Editing a nanobody against a transcriptional regulator

The target is a transcriptional regulator, possibly a single domain of it. The site spans strands and loops where hydrophobic and aromatic side chains lie among charged ones.

Target sequence: MTEKSYAEMTEQELREEIARLKEKARKAEQLGIVNEYAVYERKATMAAAYLIDPGTIVKGELYRIDGAPGEFFKVEYLKGRFAWGYRLGGERFEEALPISILLPMKAGK

Starting nanobody (VHH): QVQLQESGGGLVQAGGSLRLSCTTSGFGDDIALESWFRQAPGEEREFVGAISVKTGATDYADSVKGRFTISRDNAKNTFYLQMNSLKTEDTAVYYCAAIGRPSDDGNPNVWVTYWGQGTQVTVSS

Modelled complex:
């Protein structure tokens, strides 16, 4: 009966919650309910950030932003499950992004 | 003054290869990212791939992954796009781009994208 925060969930609970949220997003998308789709996708993104060890995010490194091809984020520091930093290409404001949407650049092909 | 110059475009048969080059000048030591984009007629400019100057790590659009490779030559201030197994849908104007800090800007959080003029790649069937 008590709602758990994502920080209180186990990995299994988080994966089940993400699956539930993604199914709700899929249904909202099929029905064309764009605001509900956005809410469920954002919640799934936040829950997914709790599955990632923040220590794998490297300060000073560039990351691709999920869903934004060609946009890159330079990480300055981490606070909880958020990376604080700057979007490259003229942005002057420090911004926080969930670490779940930072995609590493890959060596090789 | 920051300048990027592409070379290596041309006409090639499907299945063939081309190597594009982009020479950068006017940056100090503060280029963060070097990248390639392309634009086909009637389409928006599309990300192709990028390489981190600091680490050499790369990223590619799904449509080119496994066929295109970005590399750089630090000594020549040049980065490359090796395009293999070319398809007719790869026909586009290819642009190199670099993201860096202007040498005369004291604000470390200002990053500017500089663009080349573009080079045509045409892949015939």
């Amino acid at each position: 009966m008590t709602e758990k925060s994502y920080a209180e969930m186990t990995e299994q609970e988080l994966r089940e919650e993400i699956a539930r949220l993604k199914e709700k997003a899929r249904k909202a998308e099929q029905l064309g309910i764009v605001n509900e789709y956005a809410v469920y996708e954002r919640k799934a993104t936040m829950a997914a950030a709790y599955l990632i060890d923040p220590g794998t995010i490297v300060k000073g490194e560039l990351y691709r932003i999920d869903g934004a091809p060609g946009e890159f984020f330079k990480v300055e520091y981490l606070k909880g499950r958020f990376a604080w930093g700057y979007r490259l290409g003229g942005e002057r404001f420090e911004e926080a992004l969930p670490i779940s949407i930072l995609l590493p650049m890959k060596a090789g092909k | 003054q920051v300048q990027l110059q592409e070379s290596g475009g041309g006409l090639v048969q499907a299945g063939g290869s081309l190597r594009l080059s982009c020479t950068t000048s006017g940056f100090g030591d503060d280029i963060a990212l070097e990248s390639w984009f392309r634009q086909a007629p009637g389409e928006e400019r599309e990300f192709v791939g990028a390489i981190s100057v600091k680490t050499g790590a790369t990223d590619y659009a799904d449509s080119v992954k496994g066929r295109f490779t970005i590399s750089r030559d630090n000594a020549k201030n040049t980065f490359y796009l090796q395009m293999n197994s070319l398809k007719t849908e790869d026909t586009a104007v290819y642009y190199c781009a670099a993201i860096g800090r202007p040498s005369d800007d004291g604000n470390p959080n200002v990053w500017v994208t500089y663009w080349g003029q573009g080079t045509q790649v045409t892949v015939s069937s």

Structures and outcomes alike are computed predictions, with no experiment to confirm them. Numbering runs sequentially along each chain, not by an antibody scheme, and residues are the binder's unless marked as the target's.

At the start, Leu33, Phe47 and Ala50 rest against target Phe72, while Leu33 and much of CDR2 surround target Met105. Asp59 pairs with target Arg64, and CDR3 reaches target Lys74, Tyr86, Leu88 and Arg92. This design is the first lead.

1. Asn107→Gly, in CDR3, leaves the prediction about level. Neither residue keeps a steady hold on the target. Nearby Asn109 loses its hydrogen bond to target Tyr86 at no evident cost, and the starting design remains the current lead.

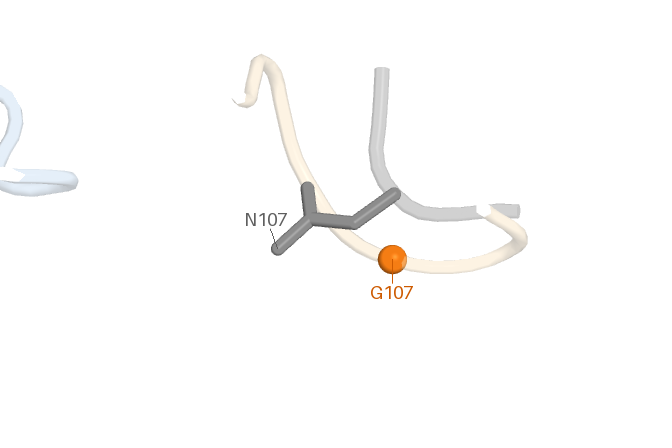
Asn107→Gly, with the old side chain gray and the new orange; target residues, blue in close-ups, are too distant to appear here. Dashes in these pictures mark polar contacts in a single prediction; the description keeps to bonds found in a majority of the models.

2. Thr55→Ile, in CDR2, is expected to hurt. Threonine only grazes target Glu61, yet with isoleucine the model cannot place the binder reliably. A small polar residue may suit this edge of the site, though so faint a contact explains little.

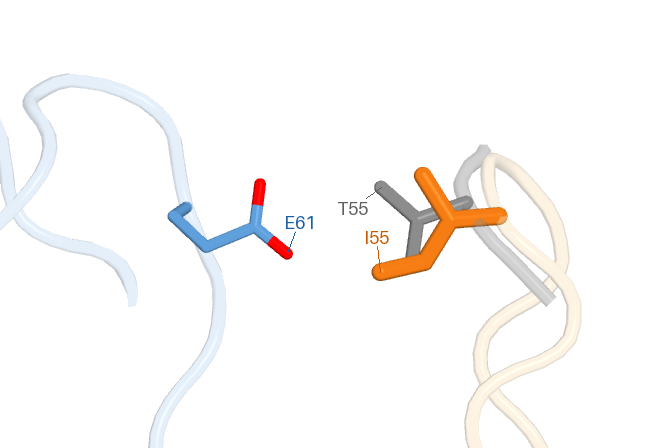
Thr55→Ile beside target Glu61.

3. Asp59→Tyr, in CDR2, gives a poorer predicted binder. Aspartate forms a salt bridge with target Arg64 and lies against target Met105, whereas the tyrosine design has no dependable pose. Losing the charge pair and adding a bulky ring are both plausible causes.

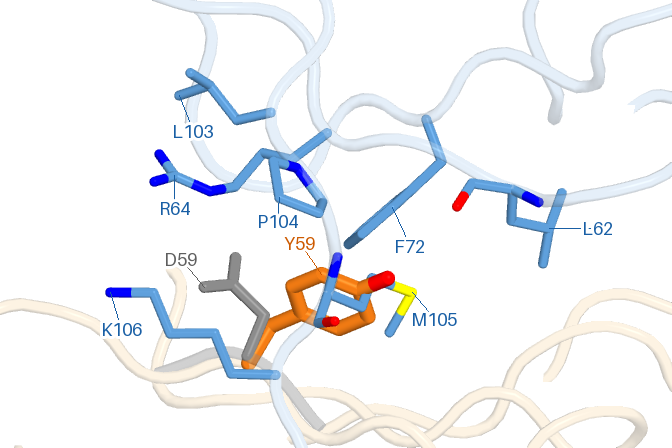
Asp59→Tyr laid onto the earlier pose, near target Arg64, Phe72 and Met105.

4. Ser52→Ile, in CDR2, is disfavored by the calculation. Serine sits against target Met105, and with isoleucine the binding mode becomes uncertain. Methionine usually welcomes a hydrophobic neighbor, so the trouble may be the branched shape or the loss of a polar group.

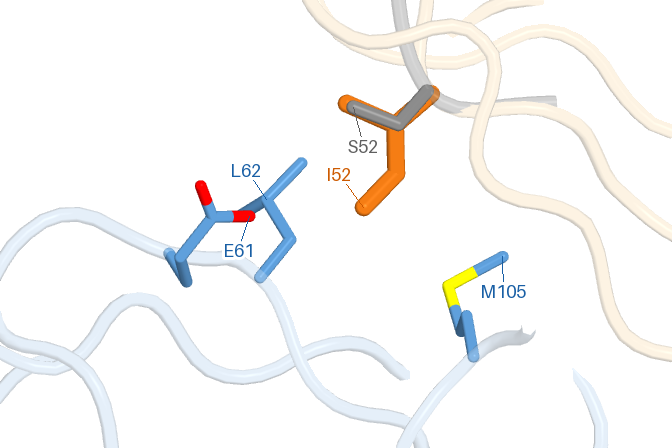
Ser52→Ile with target Glu61, Leu62 and Met105.

5. Asn109→Val, in CDR3, makes no clear difference to the prediction. Asparagine leans on target Tyr86 and hydrogen-bonds to it, while valine only brushes the ring. As in design 1, that bond appears dispensable. The edit is not kept.

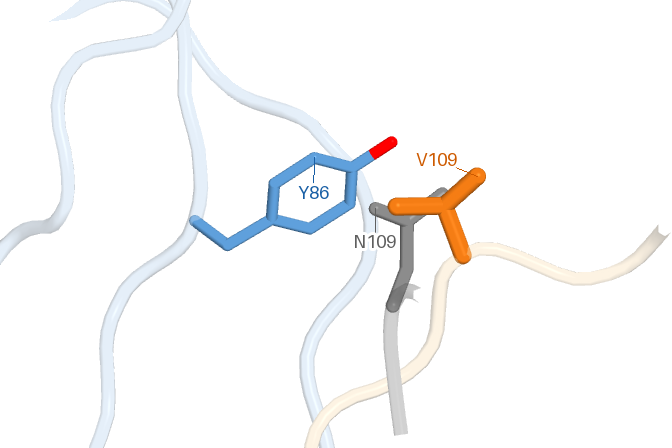
Asn109→Val next to target Tyr86.

6. Thr55→Lys comes out behind in the prediction. Lysine could in principle pair with target Glu61, which threonine skims, but no trustworthy pose emerges. With both a hydrophobic and a charged replacement disfavored, larger side chains may fit poorly here.

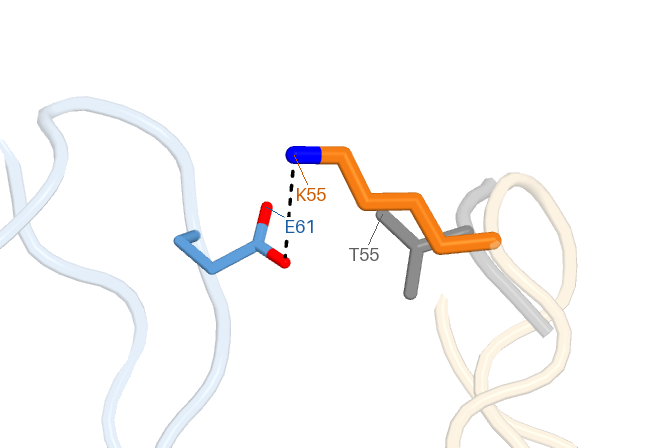
Thr55→Lys beside target Glu61.

7. Ser52→Asn + Arg101→Asp + Asn107→Gly + Trp111→Tyr gives a better predicted binder and becomes the current lead. In CDR2, Asn52 keeps serine's contact with target Met105. In CDR3, Arg101 has no steady partner, whereas Asp101 forms a salt bridge with target Lys74; position 107 stays out of contact. Tyr111 retains tryptophan's packing against target Lys74 and Leu88, hydrogen-bonds to that lysine and also reaches target Tyr86 and Arg92. Its backbone hydrogen bond moves from target Gly90 to Gly89. An acid facing a lysine makes chemical sense, but no single edit can take the credit.

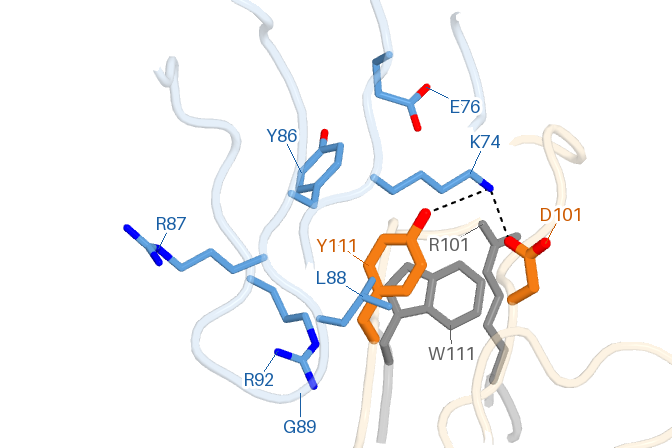
Trp111→Tyr and Arg101→Asp among target Lys74, Tyr86, Leu88, Gly89 and Arg92.

8. Leu33→Tyr, in CDR1, is expected to hurt badly. Leucine nestles among target Phe72, Leu88 and Met105, and with tyrosine the complex cannot be modelled with confidence. This hydrophobic patch probably lacks room for a rigid ring with a polar tip.

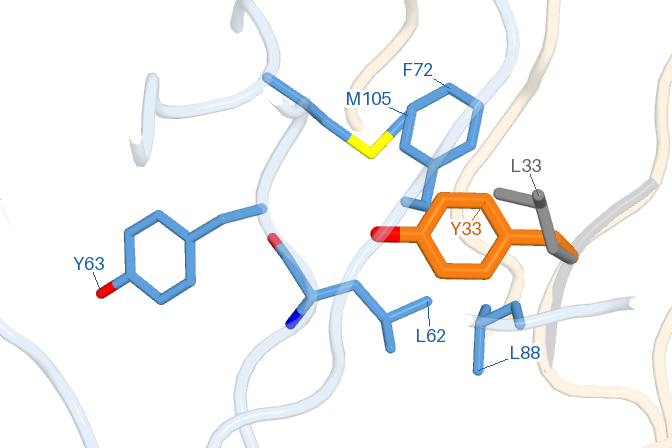
Leu33→Tyr laid onto the earlier pose, with target Leu62, Phe72, Leu88 and Met105.

9. Tyr111→Val comes out ahead in the prediction and is carried forward in the current lead. Valine gives up tyrosine's contacts with target Lys74 and Tyr86, sits against target Leu88, Gly89 and Arg92, and restores the backbone bond to target Gly90. Meanwhile Pro102 gains packing against target Tyr86 and a backbone hydrogen bond to target Arg92, and Ser103 bonds to target Lys74. The smaller side chain seems to make room for another stretch of CDR3.

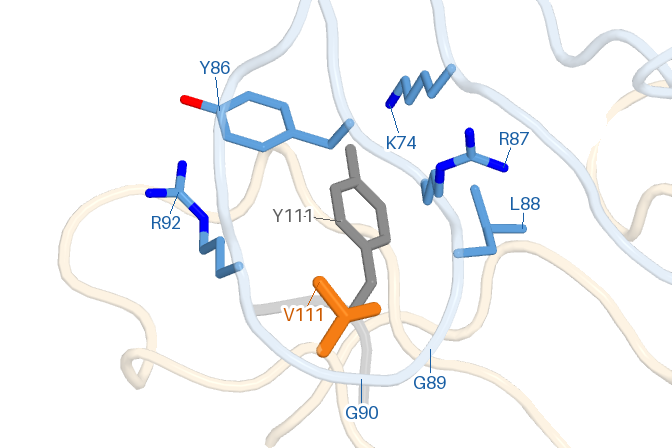
Tyr111→Val with target Lys74, Tyr86, Leu88, Gly89, Gly90 and Arg92.

10. Glu34→Leu, in CDR1, is disfavored by the calculation. Neither side chain engages the target steadily, so the contacts do not explain the loss.

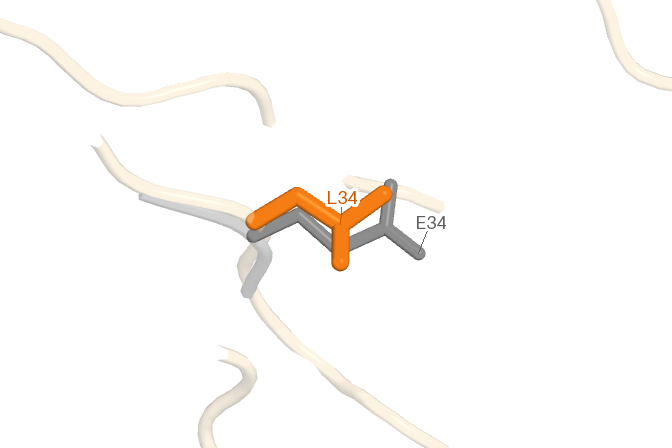
Glu34→Leu, with no target residue close enough to draw.

11. Glu34→Leu + Pro102→Val + Pro108→Lys + Val111→Tyr gives a far poorer predicted binder. Val102 loses proline's hold on target Lys74, Tyr86, Leu88 and Arg92, while Tyr111 lies against target Lys74 and Leu88 but leaves Gly89 and Arg92. Position 108 loses a light touch on target Arg92, and position 34 still has no partner. Ser103's hydrogen bonds to target Lys74 and Glu76 vanish, as does Asn109's backbone bond to target Arg92. CDR3 appears unseated, though this design alone cannot assign the blame.

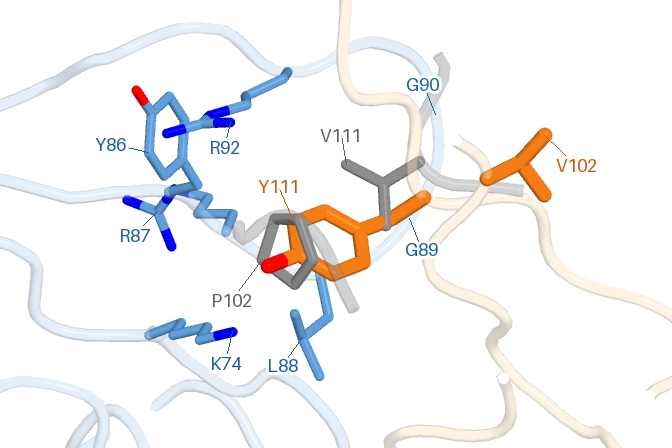
Val111→Tyr and Pro102→Val near target Lys74, Tyr86, Leu88 and Arg92.

12. Asp105→Gly, in CDR3, is expected to hurt. Neither residue has a lasting target contact, but Leu33 slips off target Met105 and Val111 off target Gly89. The effect looks indirect, perhaps because glycine loosens the loop.

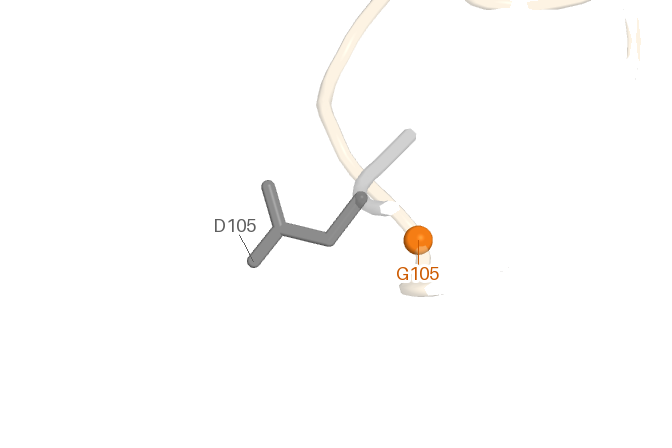
Asp105→Gly, with no target residue in drawing range.

13. Ser103→Pro, in CDR3, comes out far behind in the prediction. Serine hydrogen-bonds to target Lys74 and Glu76, while proline offers only a backbone bond to target Arg92. Pro102 also comes away from target Lys74 and Leu88, and Asn52 from target Leu62, although Val111 gains target Tyr86. A hydroxyl can both donate and accept hydrogen bonds, which likely suits this oppositely charged pair; proline lacks that group and also constrains the backbone.

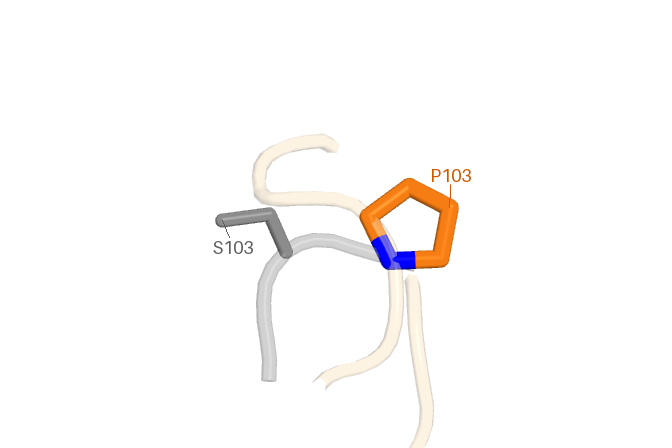
Ser103→Pro, with the old binder laid onto the new pose and no target residue near enough to show.

14. Leu33→Ile + Thr55→Ser + Asp104→Leu + Thr113→Ser is disfavored by the calculation. Ile33 keeps target Leu62, Phe72 and Met105 but no longer reaches Leu88. Positions 55 and 104 lose glancing contacts with target Glu61 and Arg92 respectively, and position 113 still grazes target Gly89. Asn52, Asp59 and Pro102 also shed some packing. A looser overall fit may be responsible, but the edits cannot be separated.

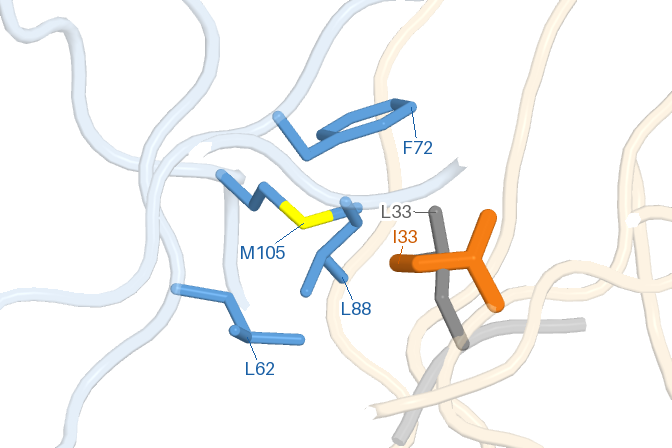
Leu33→Ile among target Leu62, Phe72, Leu88 and Met105.

15. Asn109→Arg yields a poorer predicted binder. In the current lead, Asn109 bonds backbone to backbone with target Arg92. Arginine instead makes a salt bridge with target Glu76 and both touches and hydrogen-bonds to target Tyr86. However, Ser103 loses its bond to that glutamate, Pro102 its bond to target Arg92, and Asn52 its contact with target Leu62. The new interactions seem to displace more useful ones, whereas the smaller valine is tolerated in the starting loop.

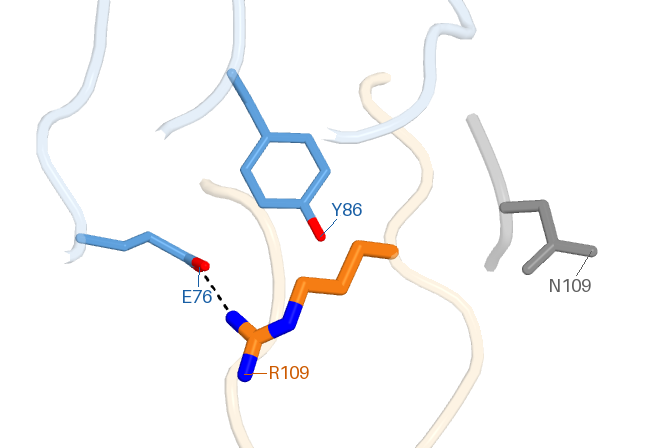
Asn109→Arg with target Glu76 and Tyr86, the old binder laid onto the new pose.

16. Pro102→Val on its own is strongly disfavored by the calculation. Proline fits against target Lys74, Tyr86 and Leu88, with its backbone bonded to target Arg92. Valine holds none of these, Ser103 loses its hydrogen bonds, and Asn52 leaves target Leu62. The proline ring probably supplies both packing and loop shape, and its removal could suffice to explain design 11.

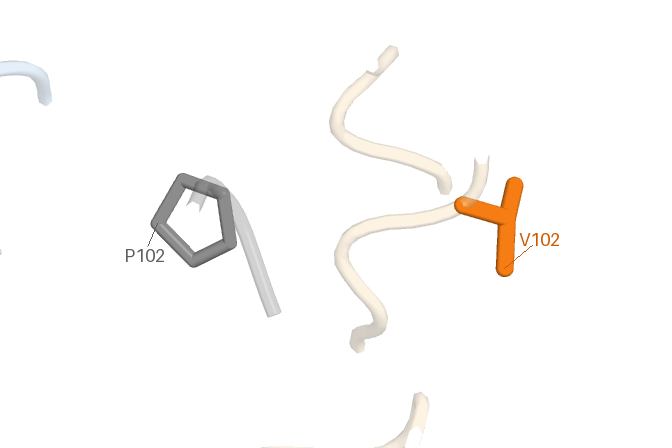
Pro102→Val, with the old binder laid onto the new pose and no target residue within range.

17. Ala57→Gly, in CDR2, comes out behind in the prediction. Alanine presses on target Met105, while glycine only skims the target from Met105 to Gly108. Asn52 and Pro102 lose packing too, suggesting that this methyl group helps seat the binder.

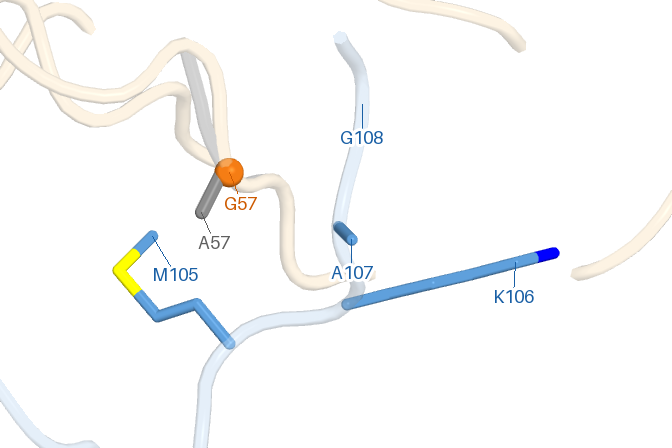
Ala57→Gly alongside target Met105, Lys106, Ala107 and Gly108.

18. Pro108→Lys, in CDR3, is expected to help and joins the current lead. Lysine, like proline, makes only passing contact with target Arg92, but Asp105 now forms a salt bridge with that arginine. Replacing this proline may let the loop turn Asp105 toward the target. In design 11, the accompanying edits apparently mask any such benefit.

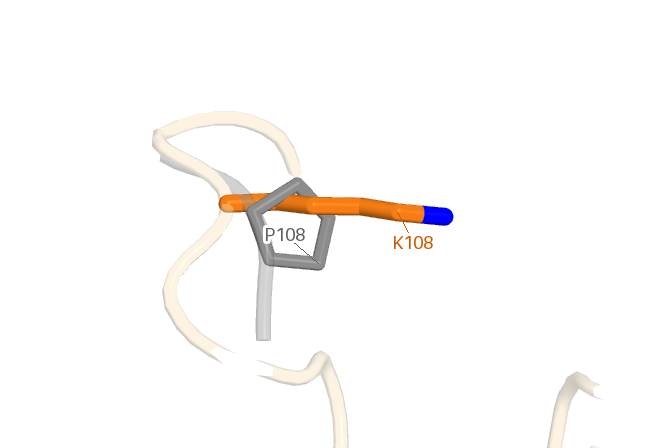
Pro108→Lys, with no target residue close enough to appear.

19. Val111→Tyr gives a much poorer predicted binder. Tyrosine regains target Lys74 and Tyr86 but gives up valine's contacts with target Gly89 and Arg92 and the backbone bond to target Gly90. Pro102 loses the very lysine and tyrosine that Tyr111 takes, and Asn52 leaves target Leu62. Together with design 9, this suggests that a ring at 111 competes with Pro102 for the same surface.

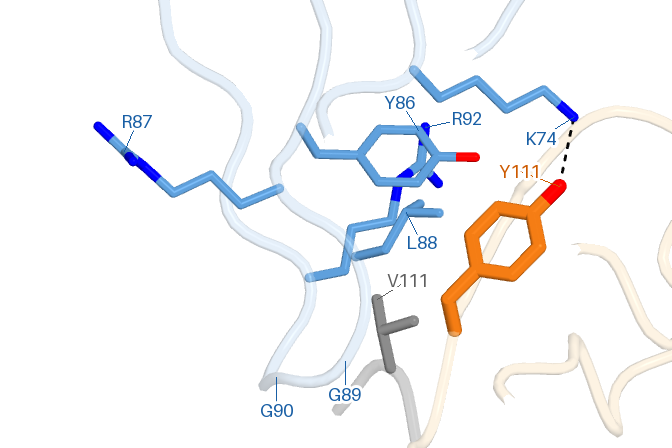
Val111→Tyr with target Lys74, Tyr86, Leu88, Gly90 and Arg92.

The best overall is design 18, a far better predicted binder than the start, with a confidently modelled interface. It carries Ser52→Asn + Arg101→Asp + Asn107→Gly + Pro108→Lys + Trp111→Val.

Final sequence: QVQLQESGGGLVQAGGSLRLSCTTSGFGDDIALESWFRQAPGEEREFVGAINVKTGATDYADSVKGRFTISRDNAKNTFYLQMNSLKTEDTAVYYCAAIGDPSDDGGKNVVVTYWGQGTQVTVSS

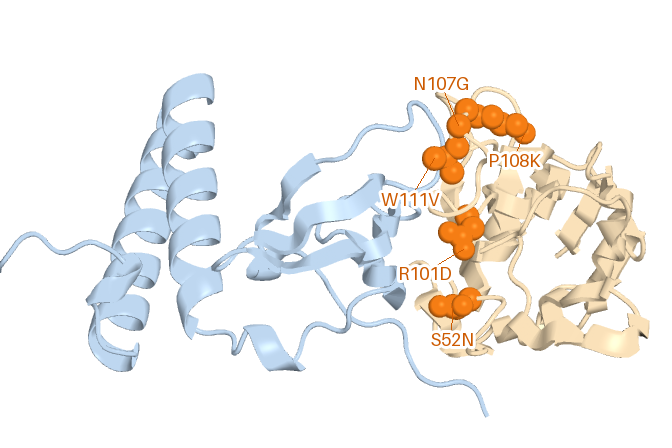
The whole final complex, with the target pale blue, the binder pale orange and the side chains that differ from the start as orange spheres.

The predictions favor a binder that covers the hydrophobic patch at target Leu62, Phe72 and Met105 without crowding it. That means leucine at 33, the framework ring of Phe47, alanine at 50 and 57, and a small polar residue at 52. Beside the patch, Asp59 supplies an acid for target Arg64, and the backbone of Thr58 bonds to target Lys106.

In CDR3, the favored arrangement has Pro102 against target Lys74, Tyr86 and Leu88, the Ser103 hydroxyl between target Lys74 and Glu76, and a compact valine at 111 that leaves room for both. Asp101 and Asp105 meet the positive charges of target Lys74 and Arg92, with the latter pair appearing when lysine replaces proline at 108.

The calculations disfavor tyrosine at 33, 59 or 111, isoleucine at 52, larger residues at 55, arginine at 109, and above all in CDR3 the edits that pull Pro102 and Ser103 off their partners. Glycine at 57 or 105 and leucine at 34 also come out behind, so a residue with little or no target contact is not necessarily free to change.